# An antibody against a HicB antitoxin

The surface this antibody covers spans a helix, neighbouring strands and their connecting loops, with acidic and hydrophobic side chains lying close together. It belongs to a HicB family antitoxin from a type II toxin-antitoxin system of Pseudomonadota.

Target sequence: MMFDYPVTLTPDDGTVLVTFADVPEAITFGADEEEALLNAIDALETGLSFYIDARKPLPAASEPAAG

Starting antibody Fv: VH: QVQLVQSGAEVKKPGASVKVSCKASGYTFTRYLLSWVRQAPGQGLEWMGWISLSRGYTSYNQKLQGRVTMTTDTSTSTAYMELRSLRSDDTAVYYCARAEGHIPSILDYWGQGTLVTVSS VL: DIVMTQSPDSLAVSLGERATINCKSSQSYLDSGGQELLVTWYQQKPGQPPKLLIYWDSMRASGVPDRFSGSGSGTDFTLTISSLQAEDVAVYYCQSFYGKRATFGQGTKLEIK

Computed backbone of the complex, before any changes:
Amino acid sequence: MMFDYPVTLTPDDGTVLVTFADVPEAITFGADEEEALLNAIDALETGLSFYIDARKPLPAASEPAAG
Amino acid sequence: QVQLVQSGAEVKKPGASVKVSCKASGYTFTRYLLSWVRQAPGQGLEWMGWISLSRGYTSYNQKLQGRVTMTTDTSTSTAYMELRSLRSDDTAVYYCARAEGHIPSILDYWGQGTLVTVSS
Amino acid sequence: DIVMTQSPDSLAVSLGERATINCKSSQSYLDSGGQELLVTWYQQKPGQPPKLLIYWDSMRASGVPDRFSGSGSGTDFTLTISSLQAEDVAVYYCQSFYGKRATFGQGTKLEIK
Repeated sequence: MMFDYPVTLTPDDGTVLVTFADVPEAITFGADEEEALLNAIDALETGLSFYIDARKPLPAASEPAAG
Repeated sequence: QVQLVQSGAEVKKPGASVKVSCKASGYTFTRYLLSWVRQAPGQGLEWMGWISLSRGYTSYNQKLQGRVTMTTDTSTSTAYMELRSLRSDDTAVYYCARAEGHIPSILDYWGQGTLVTVSS
Repeated sequence: DIVMTQSPDSLAVSLGERATINCKSSQSYLDSGGQELLVTWYQQKPGQPPKLLIYWDSMRASGVPDRFSGSGSGTDFTLTISSLQAEDVAVYYCQSFYGKRATFGQGTKLEIK
């Protein structure tokens, strides 16, 4: 699955915190960046599914962080 | 039909250890986080920690750090919580609960609870 | 660690009337990773495990009646039952998740007056 939403991976005391600026509900963690990205896919899918189930518009996607 | 079925009640003496199991069914076990929460008789809920079911990463309540170990057996879709050096104030119902979609703030399904009684 | 403090500790409300339960956190700001403080509410009926009621401050879990609503921001969060029913007798817990840790409030016992 491709990310349409920018994701931030932040080192957090030996783990990697996953946040989405546009979907703040989809917070997760991984032991390293690889696991964090896998968990990010699941968290984003779950977070967006709650909007669909509540019949709310999906959050607007921001531009990716400056590269 | 998501189900979390826990092991039966246990009676332990102070200083012993207890290991409570939580067998999951009706979903892909490794795609979720599992949390353990306990409740002393007549008291509120106390979070004990959670475990990532994919790679076994854990986060424990500081009050229990050093006495608790959470593990999994993916071949049987079972999680375990072991509490060591038991004291009488560890008497409680112990729950396992599933975190929705790797989002540990949402505990959407709970096991039936396991009473652990610590008495001399 | 975040401390979650509920008020009142117990509440008696007549059938059909509004019940309000408050939950206050000891801090409100995102950590260095941009994590927001979001509150979850659980209902625990006598002899049962807790049940997910409200998540992300205000979202009702599947099967939760419309009379339940959540609101709040910063450090102050509220669970409201707009028209109390007999089956709503329970203890209600708020929960925060911040960093890698969860913290429950002490619980609020709701009874029929």

All structures and binding outcomes here are predicted, not measured. Antibody residues are marked heavy or light and numbered sequentially along each chain; unmarked residues in contact descriptions belong to the target. Each mutant is compared with the baseline, the best design so far.

## Heavy CDR3

Could changing heavy Ile103 to Phe and light Glu36 to Lys weaken the interaction? Unlikely; the prediction is much stronger binding, and this mutant becomes the baseline. Heavy Ile103 packs against target Ala43 and Thr46, while the larger ring also reaches Ala26, Ile27, Gly47 and Phe50, bridging helix and loop. Light residue 36 touches Pro24 either way, though a positive charge may suit the nearby target Glu25. Neither change can take sole credit.

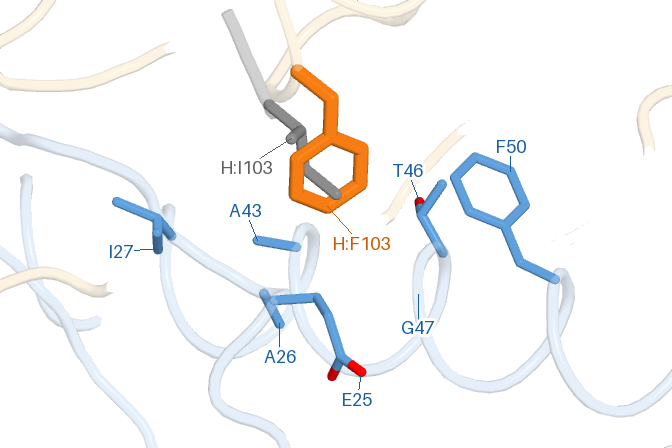
Heavy Ile103 to Phe, with the old side chain gray, the new one orange, and target residues including Ala26, Ile27 and Phe50 blue. Here and below, any dashes link polar atoms that lie close in one sampled model; some don't hold up in repeat predictions, and the text doesn't count them.

Does changing heavy His102 to Gln improve recognition? No, predicted recognition worsens sharply, and histidine stays. It hydrogen-bonds to target Thr28 and Asp42 and rests against Asn39 and Ala43. The mutant cannot be placed reliably on the target, so its contacts are unknown. Glutamine can also hydrogen-bond, which suggests that the ring's shape matters.

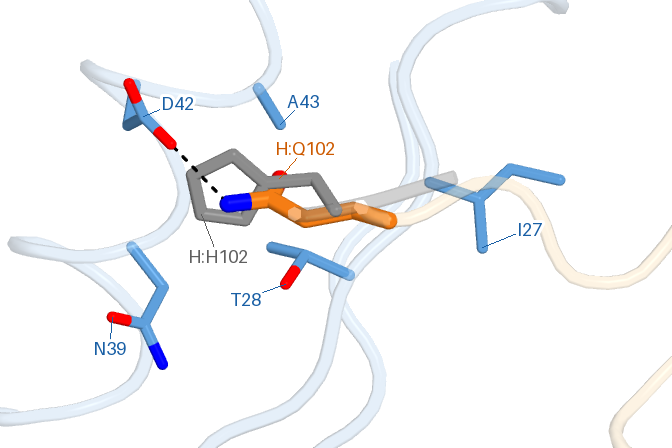
Heavy His102 to Gln, beside target Thr28, Asn39 and Asp42.

## In and around light CDR2

Is light Tyr55 to Glu a help, a hindrance or neither? A large hindrance in the prediction, so it is dropped. This framework tyrosine lies against target Phe50, which glutamate hardly reaches. The antibody shifts, and heavy Phe103 loses Ala26, Ala43 and Thr46 while gaining Phe29. A charged group is probably a poor partner for the target's ring.

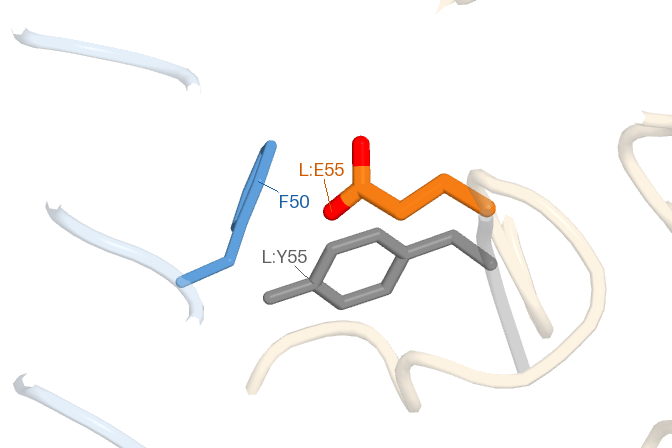
Light Tyr55 to Glu, beside target Phe50.

How does light Ser58 to Asp affect recognition? Predicted recognition looks essentially the same, and the baseline stands. Serine grazes target Lys56, whereas aspartate forms a salt bridge with it. Meanwhile, light Met59 trades Lys56 for Phe50. The new charge pair may only repay the cost of shedding water.

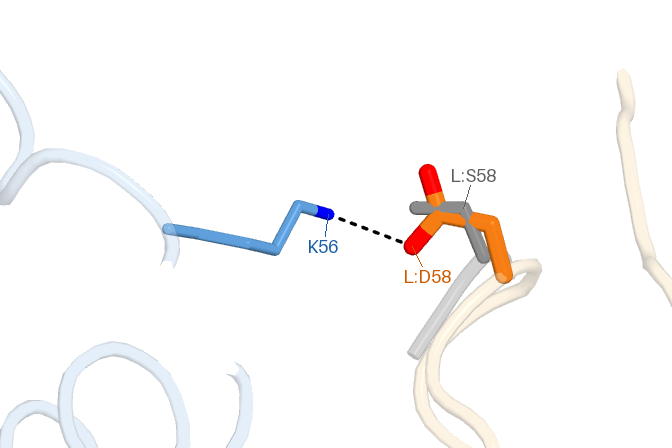
Light Ser58 to Asp, beside target Lys56.

If we change light Lys36 to Ile and light Met59 to Asp, should the binder improve? No, expect a steep decline; neither change is kept. Isoleucine preserves the contact with target Pro24. Aspartate replaces methionine's packing against Tyr51 and Lys56 with a salt bridge to Lys56, and light Tyr55 loses Phe50. Lost hydrophobic cover may be responsible, but so may the missing lysine.

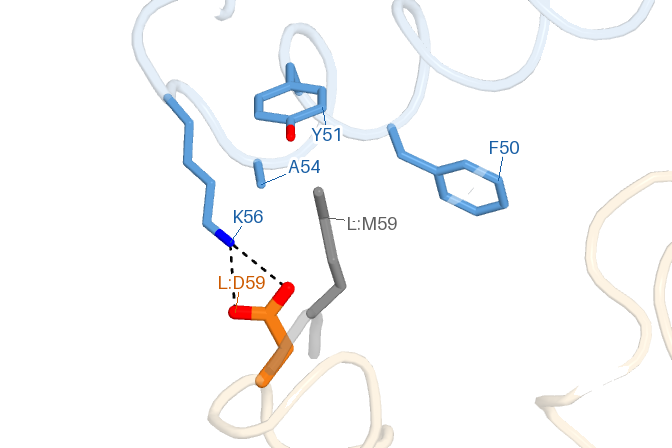
Light Met59 to Asp, among target Phe50, Tyr51, Ala54 and Lys56.

## Loops flanking heavy CDR3

Could heavy Arg55 to Gly weaken the interaction? Unlikely; predicted binding stays similar, and the baseline is unchanged. In this comparison, the CDR2 arginine rests on target Asn39, while glycine only brushes Ala31 and Glu35. Losing the whole side chain so cheaply suggests that it contributes little overall.

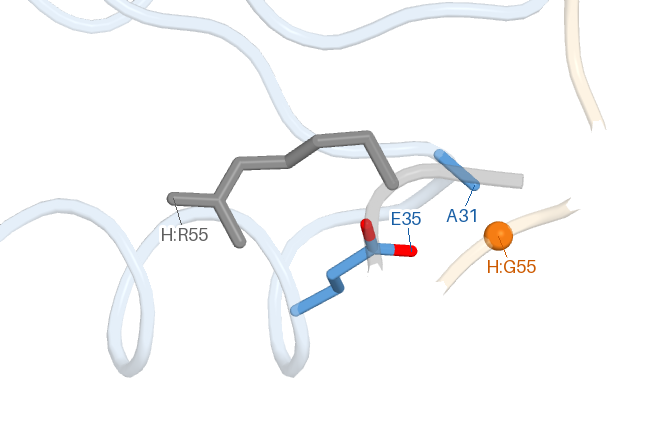
Heavy Arg55 to Gly near target Ala31 and Glu35, with the old binder overlaid on the new pose.

Does light Met59 to Phe confer better recognition? Yes, predicted recognition improves, making this the new baseline. Methionine touches target Tyr51 and Lys56; phenylalanine keeps both and adds Phe50 and Ala54. Its broad, flat ring appears to cover this hydrophobic stretch of helix more fully.

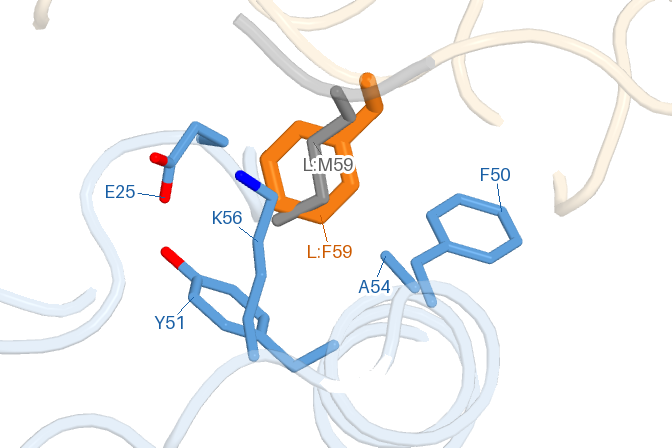
Light Met59 to Phe, among target Phe50, Tyr51, Ala54 and Lys56.

What is the verdict on light Leu38 to Phe: help, hindrance or neither? Neither, really, in the prediction, so leucine remains. This CDR1 residue keeps target Glu25 but exchanges Ile27 for Pro24, and heavy Phe103 also loses Ile27. Farther away, light Lys100 gains a salt bridge to Asp12, while heavy Arg55 gives up one to Glu35. The extra bulk seems to rearrange contacts without a net gain.

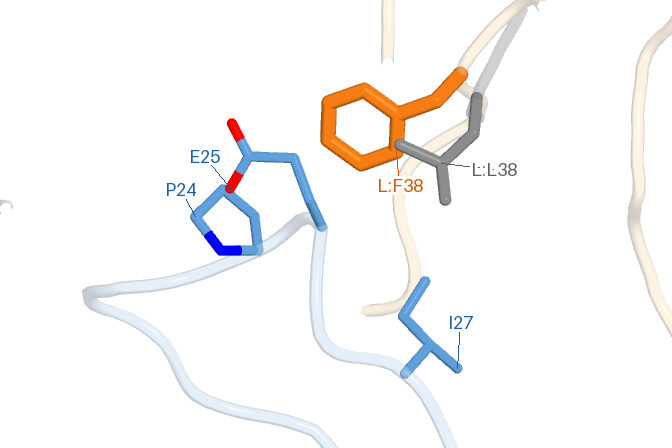
Light Leu38 to Phe, beside target Pro24, Glu25 and Ile27.

What happens to recognition when heavy Arg55 and light Leu38 both change to His? It is predicted to suffer badly, and both changes are discarded. Heavy Arg55, here forming salt bridges with target Asp32 and Glu35, gives way to a histidine hydrogen-bonded to Asn39. Light His38 bonds to the Pro24 backbone and keeps Glu25, but both it and heavy Phe103 lose Ile27. Since removing the arginine is tolerated, polarity at light 38 is a plausible cause, though the pair leaves this unresolved.

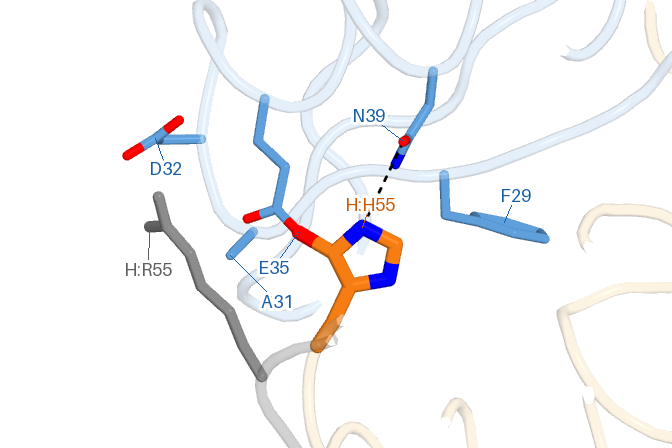
Heavy Arg55 to His, near target Asp32, Glu35 and Asn39.

## Around target Phe50

If we introduce heavy Glu100 to Leu, should we expect improvement? No, expect no meaningful difference; the baseline holds. Both side chains pack against target Phe50. Leucine gains no further partner, so this CDR3 position seems to need neither the charge nor a more hydrophobic surface.

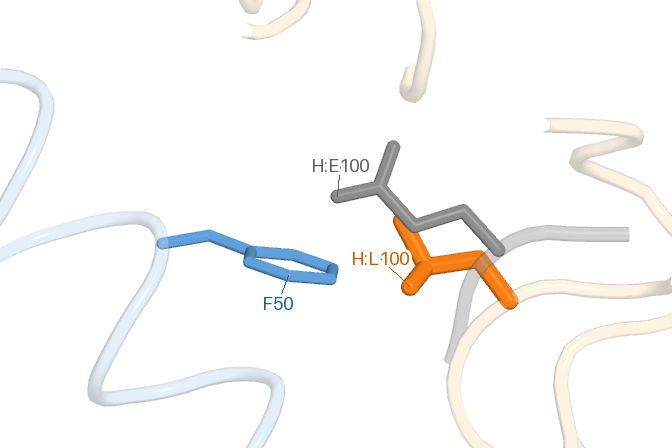
Heavy Glu100 to Leu, beside target Phe50.

Could light Tyr55 to Val weaken the interaction? Yes, it is predicted to, and tyrosine is retained. Valine still touches target Phe50, and heavy Glu100 picks up Thr46. Together with the larger loss from glutamate, this suggests that a hydrophobic side chain is only a partial substitute for the aromatic ring.

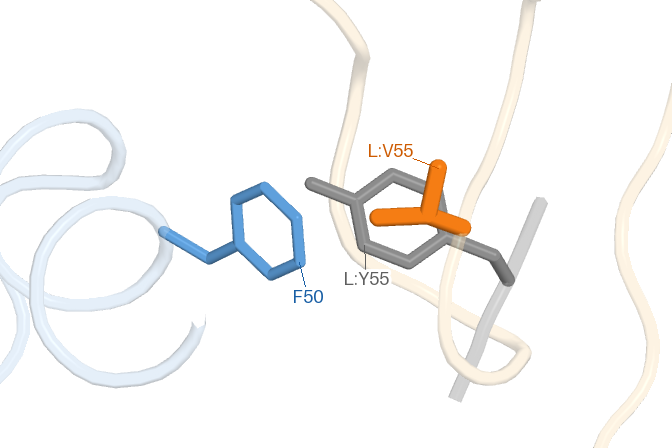
Light Tyr55 to Val, beside target Phe50.

Does light Phe59 to Ile improve recognition? No, modelled recognition is far worse, and the change is rejected. Isoleucine loses target Phe50 and Tyr51 and only skims Ala54 and Lys56. Heavy Glu100 also loses Phe50, and heavy Phe103 loses Ile27. A short, branched side chain apparently lacks the reach of phenylalanine or methionine.

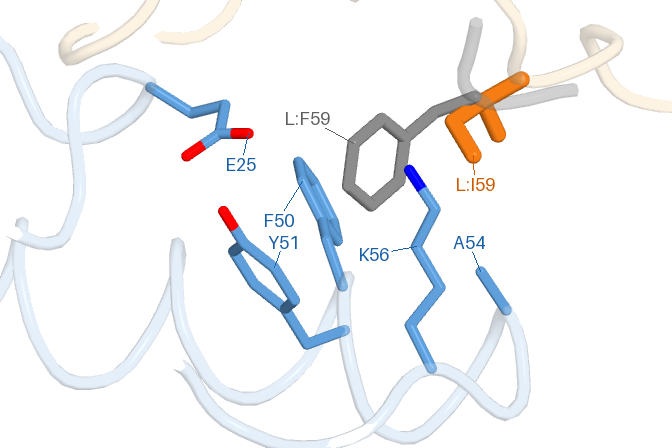
Light Phe59 to Ile, among target Phe50, Tyr51, Ala54 and Lys56.

Would light Phe59 to Ala help, hinder or do neither? It is predicted to hinder greatly, so phenylalanine stays. Alanine retains only target Phe50, giving up Tyr51, Ala54 and Lys56. Heavy Glu100 and heavy Phe103 both lose Phe50, suggesting that the ring also steadies neighbouring contacts.

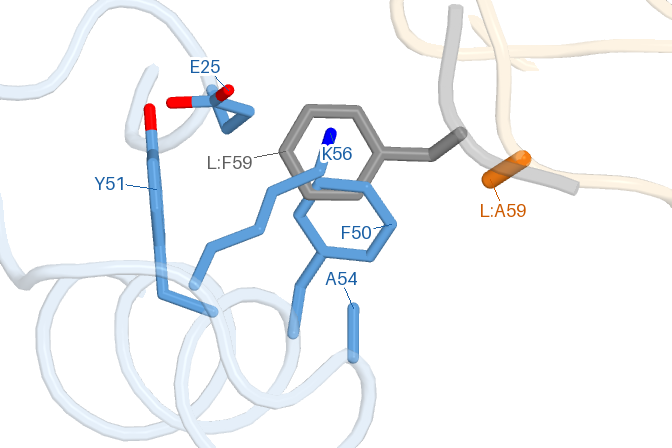
Light Phe59 to Ala, among target Phe50, Tyr51, Ala54 and Lys56.

What effect does heavy Phe103 to Asn have on recognition? Computed recognition suffers severely, and the baseline remains. Asparagine hydrogen-bonds to the target Glu25 backbone and keeps Ile27, but abandons Ala26, Ala43, Thr46 and Phe50. Light Trp56 loses Ala26 and Gly47 too. A small polar group evidently cannot replace the packing in this largely hydrophobic hollow.

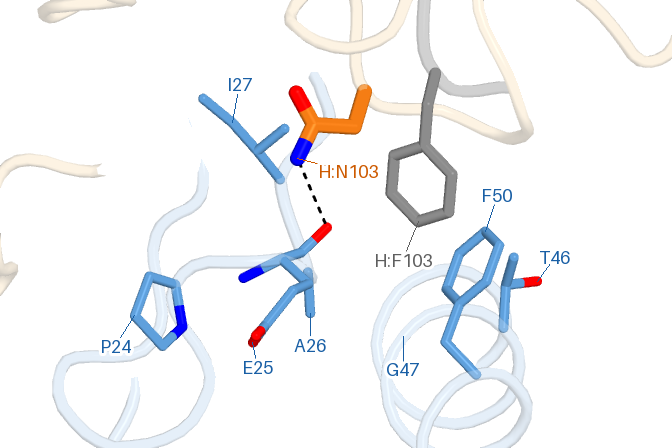
Heavy Phe103 to Asn, among target Glu25, Ala26, Ile27, Thr46 and Phe50.

## Heavy CDR1

Should the binder improve if we combine heavy Arg31 to Lys with light Phe59 to Ala? No, expect a large decline; neither is carried forward. Arginine just reaches target Asp42, whereas lysine finds no stable partner. Alanine again keeps only Phe50, the antibody shifts, and heavy Phe103 loses Ala43 and Phe50. The alanine is very damaging alone, so the lysine's contribution is unclear.

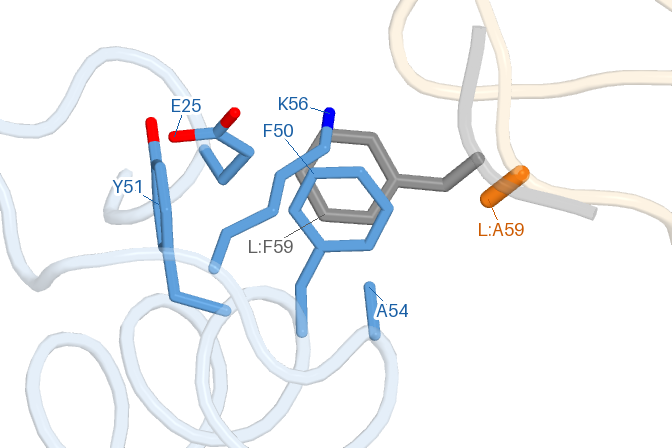
Light Phe59 to Ala, shown with target Phe50, Tyr51, Ala54 and Lys56.

Could heavy Leu33 to Phe weaken the interaction? Unlikely; it is predicted to strengthen it, and the mutant becomes the baseline. Leucine makes no consistent target contact, while phenylalanine lightly touches Thr28 and Phe29 on a target strand. The ring may fill a gap, but such faint contacts do not fully explain the gain.

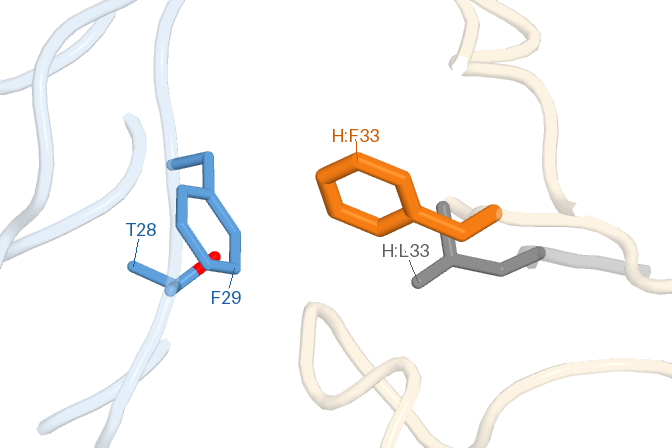
Heavy Leu33 to Phe, beside target Thr28 and Phe29.

## What this surface wants

The best design carries heavy Leu33 to Phe, heavy Ile103 to Phe, light Glu36 to Lys and light Met59 to Phe. Its interface is confidently modelled, and its predicted binding is far better than that of the starting antibody.

Final antibody Fv: VH: QVQLVQSGAEVKKPGASVKVSCKASGYTFTRYFLSWVRQAPGQGLEWMGWISLSRGYTSYNQKLQGRVTMTTDTSTSTAYMELRSLRSDDTAVYYCARAEGHFPSILDYWGQGTLVTVSS VL: DIVMTQSPDSLAVSLGERATINCKSSQSYLDSGGQKLLVTWYQQKPGQPPKLLIYWDSFRASGVPDRFSGSGSGTDFTLTISSLQAEDVAVYYCQSFYGKRATFGQGTKLEIK

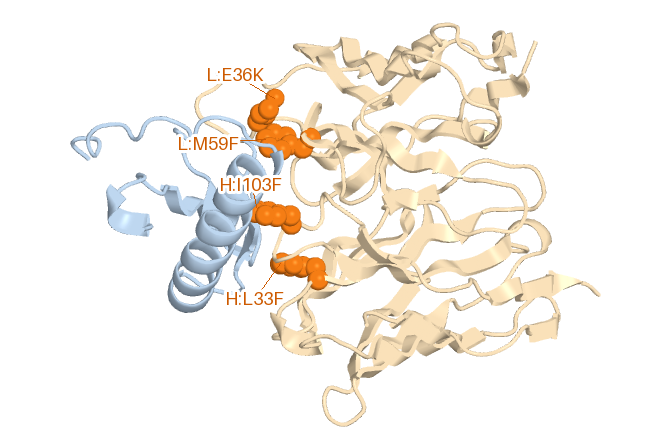
The final complex, with the target pale blue, the antibody pale orange, and side chains that differ from the start as orange spheres.

The predictions favor aromatic side chains around target Phe50: heavy Phe103 between helix and loop, light Tyr55 against the target's ring, and light Phe59 extending over Tyr51, Ala54 and Lys56. They also favor heavy His102, hydrogen-bonded to target Thr28 and Asp42, and heavy Phe33 near the strand. Light Lys36 belongs to the best design, though its own benefit is untested.

Heavy 55 tolerates glycine, heavy 100 leucine, light 38 phenylalanine and light 58 aspartate, all without predicted gain. The changes to avoid are those that replace heavy His102 with glutamine or swap the rings around target Phe50 for small, branched or polar side chains, even when a new hydrogen bond comes in exchange.